# Shaping a nanobody against guanylate kinase

The starting design is a 116-residue nanobody that rests all three binding loops (CDRs), plus some framework, on the loops and neighbouring helices of a Eubacteriales guanylate kinase.

Target sequence: MENGKGLLVVVSGPAGSGKGTVNKKLLETGDFVFSVSATTRAPRPGEVDGVNYHYIGREDFEARVGRGELLEHTVYCGNYYGTLRSETEAVLASNRNLLLEIEVEGAMNIKRRYPEAVLIMLLPPSYSVLEARLRGRGTETEEVILRRMARAREELEFLPNYDYVVYNRENGVDAAAEEIRAIVTAEKHSVRRDPDAKKRFFEN

Starting nanobody: EVQLVESGGGLVQAGGSLRLFCAASGFTLSNSIVAWLRQAPGKRREWVALIQIPTLIRYADSVKDRFTISRDNAKNTVSLQMNSLKPEDTAIYFCARRESRSGALWGQGTQVTVSS

Co-folded model of the target and the binder:
């Protein structure tokens, strides 16, 4: 592995895990770049092309799939979502890590196609803490809270397919972000990622 | 308080230049996706330029080769250098930073007026 190459990192987690806040902290370090997904959904008021998503037509999306221009794609609420290969390659070549914000199903597609991707599940300390965090928002109906809890159970079925778990403890956003950074640093030192290490050592 | 503040707007003669700045306070812009947009009177807001990293920069066709977007992480700013300005570049210019998959943080805008 080239010593100046970033890693493809997926951080998944249920609603209430603090994923957005942890990801924001990771971006502030400067070593992570956020992936902008392509979608066939129309932009909503306030959304910006290239900022929130790359908004493309359904036929264009399907053509890009056929040309191999997407690392992964999924269907969500009747619309396609996908990760652009060219954006991924540009980020990794710049010695920065690409942070993918995709659902667990998309993460499985990424890992299958790119076994070198690092999949991290971010969780609250327990299911009861997750429930307390969801209820503490104070703005959702019981129906919505139960639906989010049920989705969290579904997402946890994917946990055995993840590479790491990180817990976001109370007031622990900085610590969780540091643990994710430590994981990525350790992965970059993996011997399996640097097959030319011996060759480079003797190139004097 | 997190916010974006645009500056550098003003009145300029056709063919002239201006440099706009988008400054962040309360957060760090590093590697954030930042775009410049503009809105002329009576027209829809249109995208102008965006930057994520130096190798991921895009421009609208109407400003390509005249405008340059850049990032200064030490000053926590993104800037837009506008050269060879035309009267049709007259607009309020806004910067926006990605907040979430469906949300963006917007600045208040800065007026650019290009006289003929």
């Amino acid at each position: 592995m080239e010593n100046g190459k970033g890693l493809l990192v997926v951080v998944s987690g249920p609603a209430g895990s603090g994923k957005g806040t942890v990801n924001k902290k990771l971006l502030e370090t400067g070593d992570f770049v956020f992936s902008v997904s392509a979608t066939t959904r129309a932009p909503r008021p306030g959304e910006v092309d290239g900022v929130n998503y790359h908004y493309i037509g359904r036929e264009d999306f399907e053509a890009r799939v056929g040309r191999g221009e997407l690392l992964e794609h999924t269907v969500y609420c009747g619309n396609y979502y996908g990760t652009l290969r060219s954006e991924t390659e540009a980020v990794l070549a710049s010695n920065r890590n690409l942070l993918l914000e995709i659902e667990v199903e998309g993460a499985m597609n990424i890992k299958r196609r790119y076994p070198e991707a690092v999949l991290i599940m971010l969780l609250p300390p327990s299911y009861s803490v997750l429930e307390a965090r969801l209820r503490g928002r104070g703005t959702e109906t019981e129906e919505v809270i139960l639906r989010r809890m049920a989705r969290a159970r579904e997402e946890l079925e994917f946990l055995p397919n993840y590479d790491y778990v990180v817990y976001n403890r109370e007031n622990g956003v900085d610590a969780a972000a540091e643990e994710i950074r430590a994981i990525v640093t350790a992965e970059k030192h993996s011997v399996r990622r640097d097959p030319d290490a011996k060759k480079r050592f003797f190139e004097n | 308080e997190v916010q974006l503040v645009e500056s550098g707007g003003g009145l300029v003669q056709a063919g002239g230049s201006l440099r706009l700045f988008c400054a962040a306070s309360g957060f760090t812009l590093s590697n954030s996706i930042v775009a410049w947009l503009r809105q002329a009177p009576g027209k829809r807001r249109e995208w102008v330029a965006l930057i994520q990293i130096p190798t991921l920069i895009r421009y609208a066709d109407s400003v390509k080769d005249r405008f340059t977007i850049s990032r200064d992480n030490a000053k926590n700013t993104v800037s837009l250098q506008m050269n060879s300005l035309k009267p049709e570049d007259t607009a309020i210019y806004f910067c926006a930073r990605r907040e979430s998959r469906s949300g963006a943080l917007w600045g208040q805008g800065t007026q650019v007026t290009v006289s003929s």

Every structure and outcome here is computed, and no binding has been measured. Numbering is sequential along each chain, with no antibody scheme applied.

CDR1 lies along the target's G30–V36 loop, and CDR2 reaches the helix carrying target E87, A90 and V91. CDR3 follows target V51–Y53, while framework L37 and W106 cover target V48.

## Across the three loops

What does S30K+Q52L+G103Q do? Binder S30 skims target L27, E28 and G30, Q52 meets target V33 and hydrogen-bonds to the F34 backbone, and G103's backbone bonds to target N52. The variant is predicted to bind better and becomes the running best. K30 now rests on target G30, L52 lies against target V33 and E87, and Q103 only brushes target N52. Added packing may outweigh the lost hydrogen bonds, though no single mutation can take the credit.

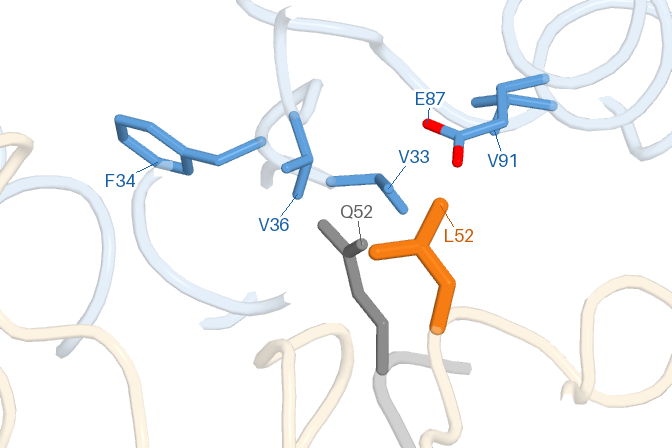
Q52L, with the old side chain gray, the new one orange, and target residues including V33, F34 and E87 blue. Dashes in these pictures mark polar contacts in a single prediction; the text goes by what most predictions agree on, which may be fewer bonds.

How about N31V+R98V+R101H? Binder N31 hydrogen-bonds to target G30 and R96, R98 contacts target S35 and V51, and R101 engages target Y53 and forms a salt bridge with E101. Predicted binding is far worse, with no reliable placement of the nanobody. Lost polar contacts are a plausible cause, but the three effects cannot be separated.

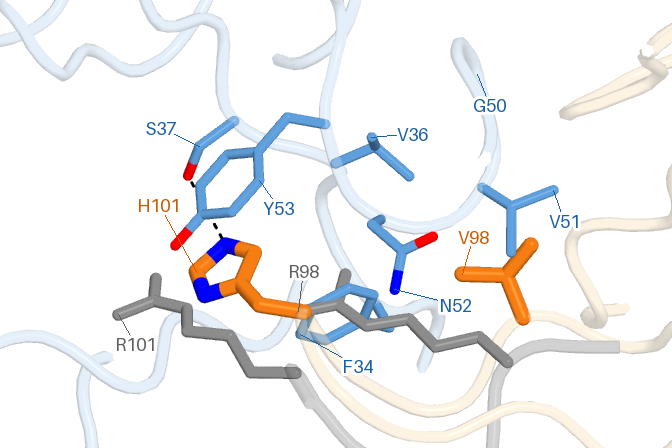
R101H and R98V near target V36, V51 and Y53.

Can binder I53, which leans on target V91 and R96, be shortened with I53V? This variant is predicted to bind worse, and its position becomes uncertain. The missing carbon may be needed to fill the space beside the helix.

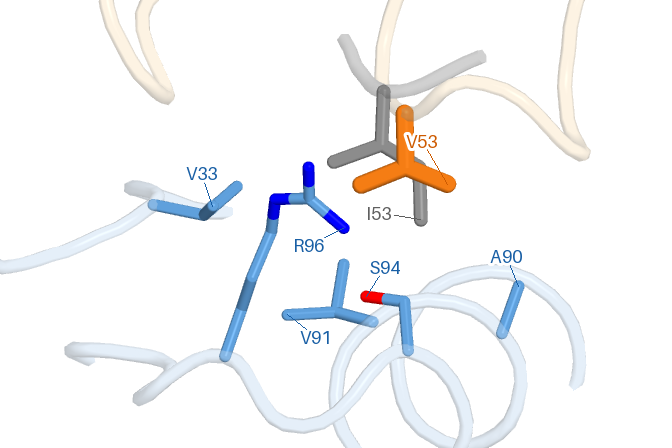
I53V beside target A90, V91 and R96.

## Along CDR3

What follows from S100N, where the binder's serine only grazes target N52? The model predicts far worse binding and settles on no clear arrangement. So faint a contact does not explain the drop, although the loop may need a small residue here.

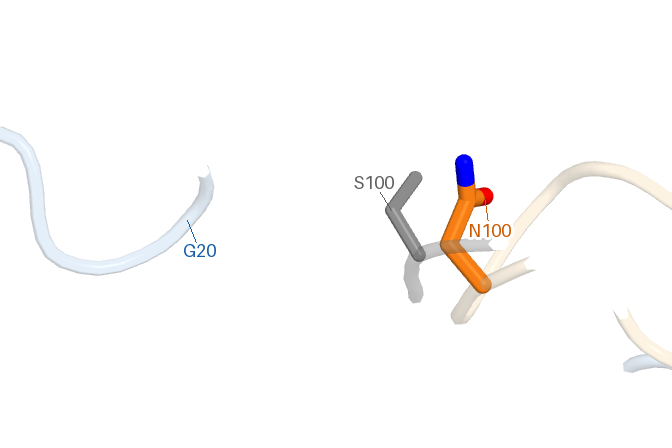
S100N with target G20.

What if R98T+E99K+R101N rewrites the loop? Binder R98 touches target S35 and V51, E99 pairs with target K24, and R101 meets target N52, Y53 and E101. Binding is expected to be far worse, and no dependable complex emerges. A lysine facing target K24 could be repelled, but either arginine replacement could also contribute.

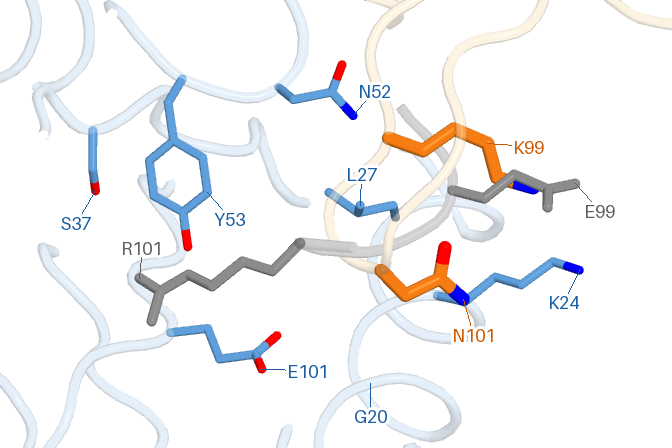
R101N and E99K among target K24, Y53 and E101.

Does S102N matter, given that the binder's serine lightly touches target E47 and N52? It is predicted to bind worse, with no trustworthy geometry to inspect. The old contacts offer little explanation.

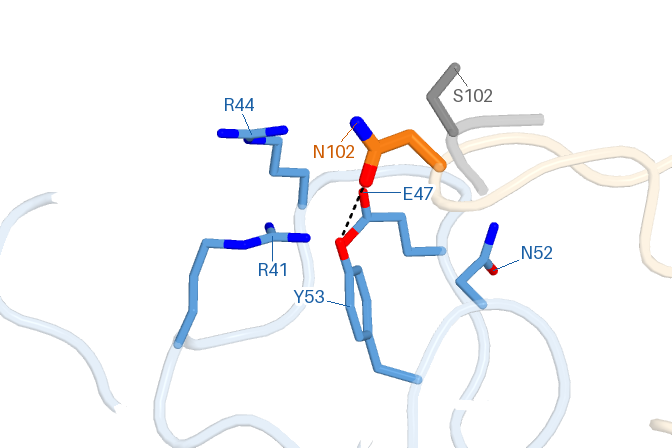
S102N near target E47, N52 and Y53.

## Around CDR1 and CDR2

What happens with I33V, which trims a binder side chain pressed against target F34, V36 and V51? The variant is predicted to bind far better, and I33V joins the running best. The valine itself only skims target V33, F34 and G50. Elsewhere, binder I53 gains target A90, R58 forms a salt bridge with target D49, and R98 trades a backbone bond at target S35 for one at F34. A smaller residue probably lets its neighbours seat more comfortably.

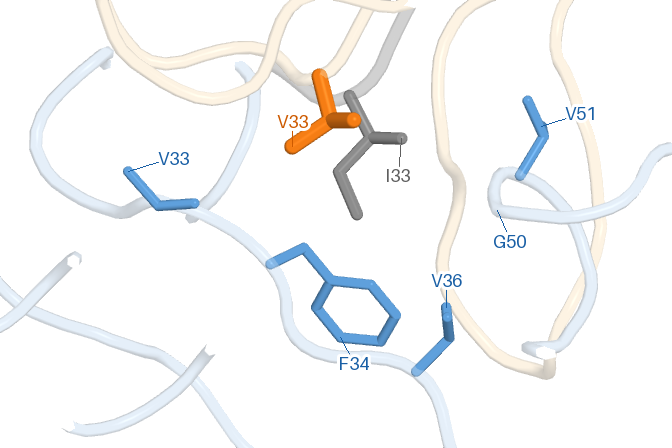
I33V facing target F34, V36 and V51.

Would I53L suit the spot where the binder's isoleucine meets target A90, V91 and R96? Modelled binding is far worse. Leucine keeps target V91 and R96 but loses A90, and binder R58 loses its bridge to target D49. Together with the valine result, this suggests that both the size and the branching of isoleucine matter.

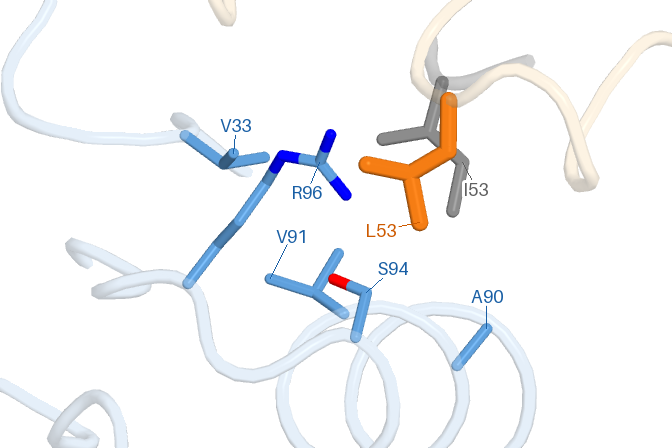
I53L against target A90, V91 and R96.

How does F27K+L52Y+Q103D fare? Binder F27 rests on target E28, L52 on target E87, and Q103 lies loosely by target V51 and N52. The combination is predicted to bind far worse. K27 pairs with target E28 but approaches the positive K24, Y52 contacts target V36 and E87, and D103 remains peripheral. The bridge to target D49 disappears, so repulsion or added bulk may be shifting the fit.

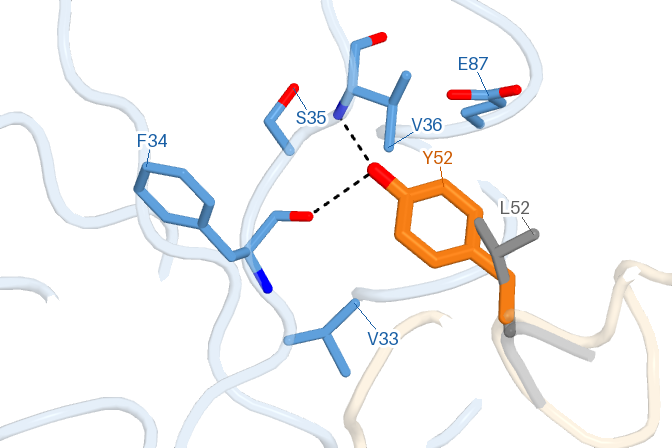
L52Y near target V33, V36 and E87.

What about N31V alone? The binder's asparagine sits on target V33 and hydrogen-bonds to target R96 and the G30 backbone. The prediction is far worse binding, without a credible docked structure. Valine's side chain cannot make those bonds, which likely anchor CDR1. This mutation might have been enough to sink the earlier triple that included it.

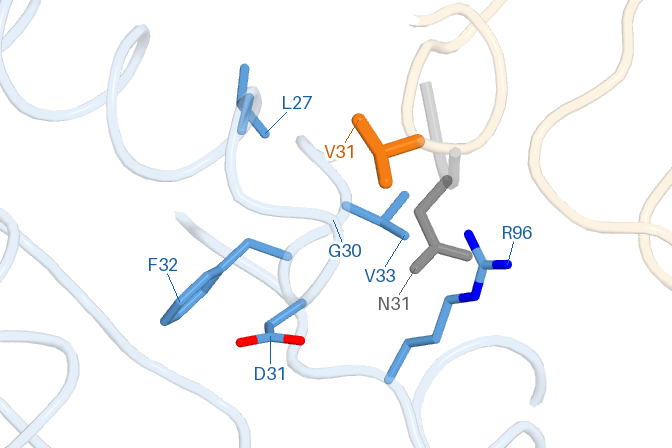
N31V beside target G30, V33 and R96.

And V33K, at the binder valine that skirts target V33, F34 and G50? It is expected to bind far worse. Lysine reaches target V36, bonds to the G50 backbone and pairs with E87, but binder L50, I53 and R58 lose their respective contacts with target G50, A90 and D49. A long side chain here seems to cost its neighbours more than it contributes.

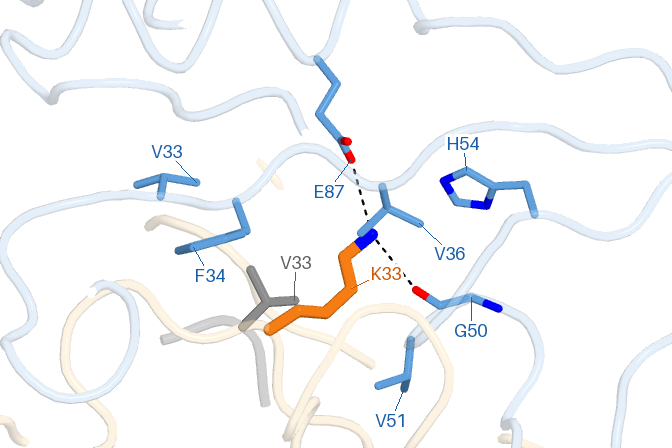
V33K among target V36, G50 and E87.

## CDR3 and its surroundings

What comes of F27T+R98G+A104P? Binder F27 contacts target E28, and A104 brushes target V51 and N52. Binder R98 now engages target F34, V36, G50, V51, H54 and E87. Predicted binding is about the same, so the running best stands. T27 and G98 make little contact, while P104 and binder V33 both settle onto target V51. That packing may offset the lost arginine, which appears dispensable in this combination.

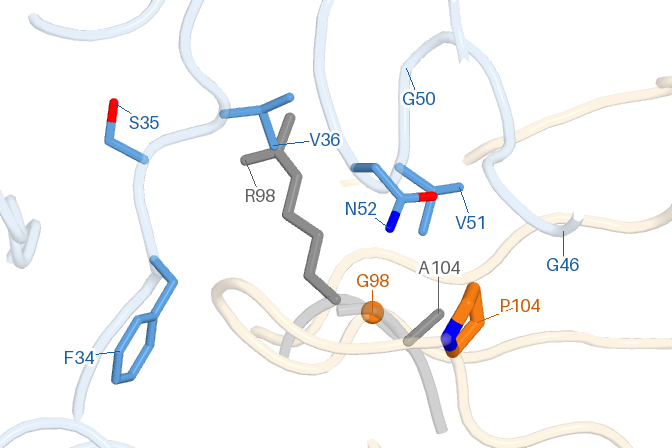
R98G and A104P near target F34, V36 and V51.

Where does S100E+S102T+Q103F lead? Binder S100 now hydrogen-bonds to target G20 and E101, S102 bonds to target N52 and rests on Y53, and Q103 grazes target V51 and N52. The variant is predicted to bind far worse. E100 reaches target N23 and F34 but sits near the negative E101, T102 loses the serine's bonds, and F103 covers target V48 and V51. Repulsion and lost hydrogen bonds plausibly outweigh the new packing.

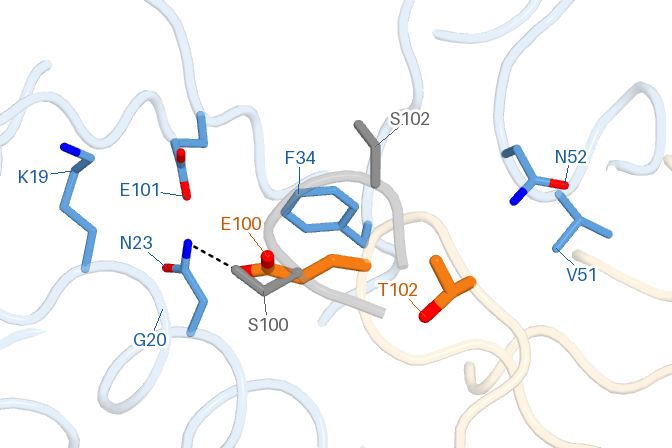
S100E and S102T with target N23, N52 and E101.

How does A104V play out, where the binder's alanine hardly reaches target V51 and N52? Computed binding is worse. Valine still makes only glancing contact, while binder R98 loses its links to target G50 and E87, and S100 its bond to target E101. The extra bulk may nudge CDR3 out of place.

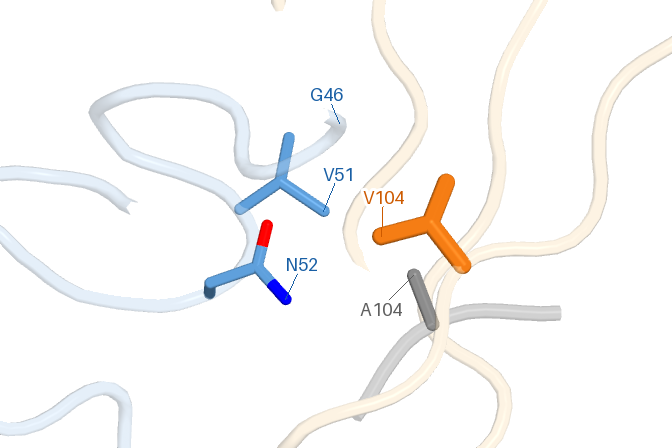
A104V beside target G46, V51 and N52.

What if R101D reverses the charge of a binder residue now resting on target G20? This variant is predicted to bind better and becomes the running best. D101's backbone hydrogen-bonds to target E101 despite their like charges. Binder T28 gains a backbone bond to target E28, and L52 regains target V33, although E99 loses its salt bridge to target K24. Charge does not explain the gain, so the shorter side chain may allow better seating.

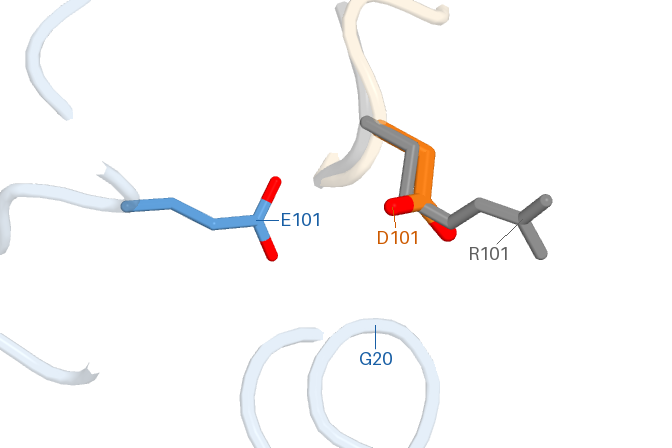
R101D with target G20 and E101.

## CDR2 against the helix

What does L52K do where the binder's leucine lies against target V33, E87 and V91? Binding is predicted to be worse, and leucine stays. Lysine pairs with target E87 and hydrogen-bonds to H54, but gives up the two valines. Binder R98 also loses its bonds to target F34 and G50. Nonpolar packing appears to be worth more here than an extra salt bridge.

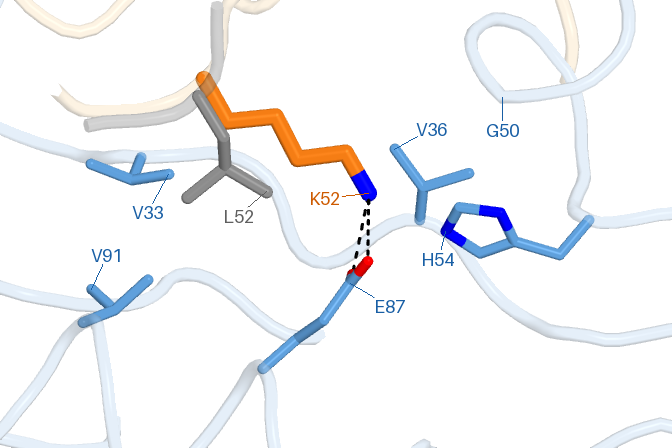
L52K among target V33, H54, E87 and V91.

## The whole interface

The best design overall carries S30K+I33V+Q52L+R101D+G103Q. It is predicted to bind far better than the start, with a confidently modelled interface.

Final nanobody: EVQLVESGGGLVQAGGSLRLFCAASGFTLKNSVVAWLRQAPGKRREWVALILIPTLIRYADSVKDRFTISRDNAKNTVSLQMNSLKPEDTAIYFCARRESDSQALWGQGTQVTVSS

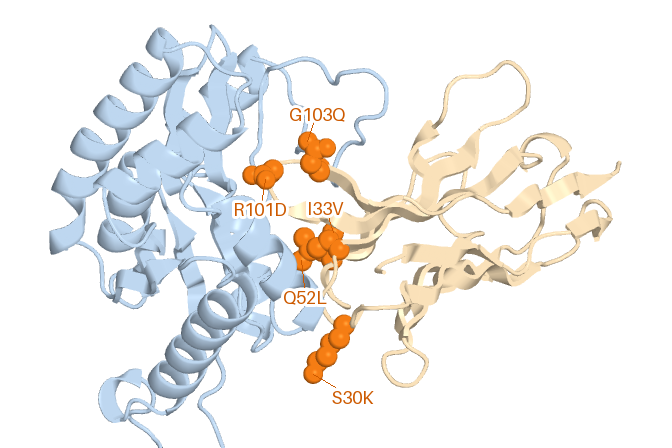
The final complex, with the target pale blue, the binder pale orange, and side chains that differ from the start as orange spheres.

In the binder's CDR1 and CDR2, the predictions favor asparagine at 31 to bond with target G30 and R96, and a compact valine at 33. They also favor leucine at 52 and isoleucine at 53 against the nonpolar patch around target V33, A90 and V91. Binder R58's salt bridge to target D49 accompanies the best fits.

In CDR3, they favor serines at 100 and 102, near target G20 and Y53 respectively, and aspartate over arginine at 101. Binder R98 reaches widely across the target, though one combination does about as well without it.

The changes to avoid in the binder are valine at 31, lysine at 33 or 52, even conservative swaps at 53, and larger residues at 100 or 102. On this surface, a new contact is seldom predicted to pay off when it displaces those of its neighbours.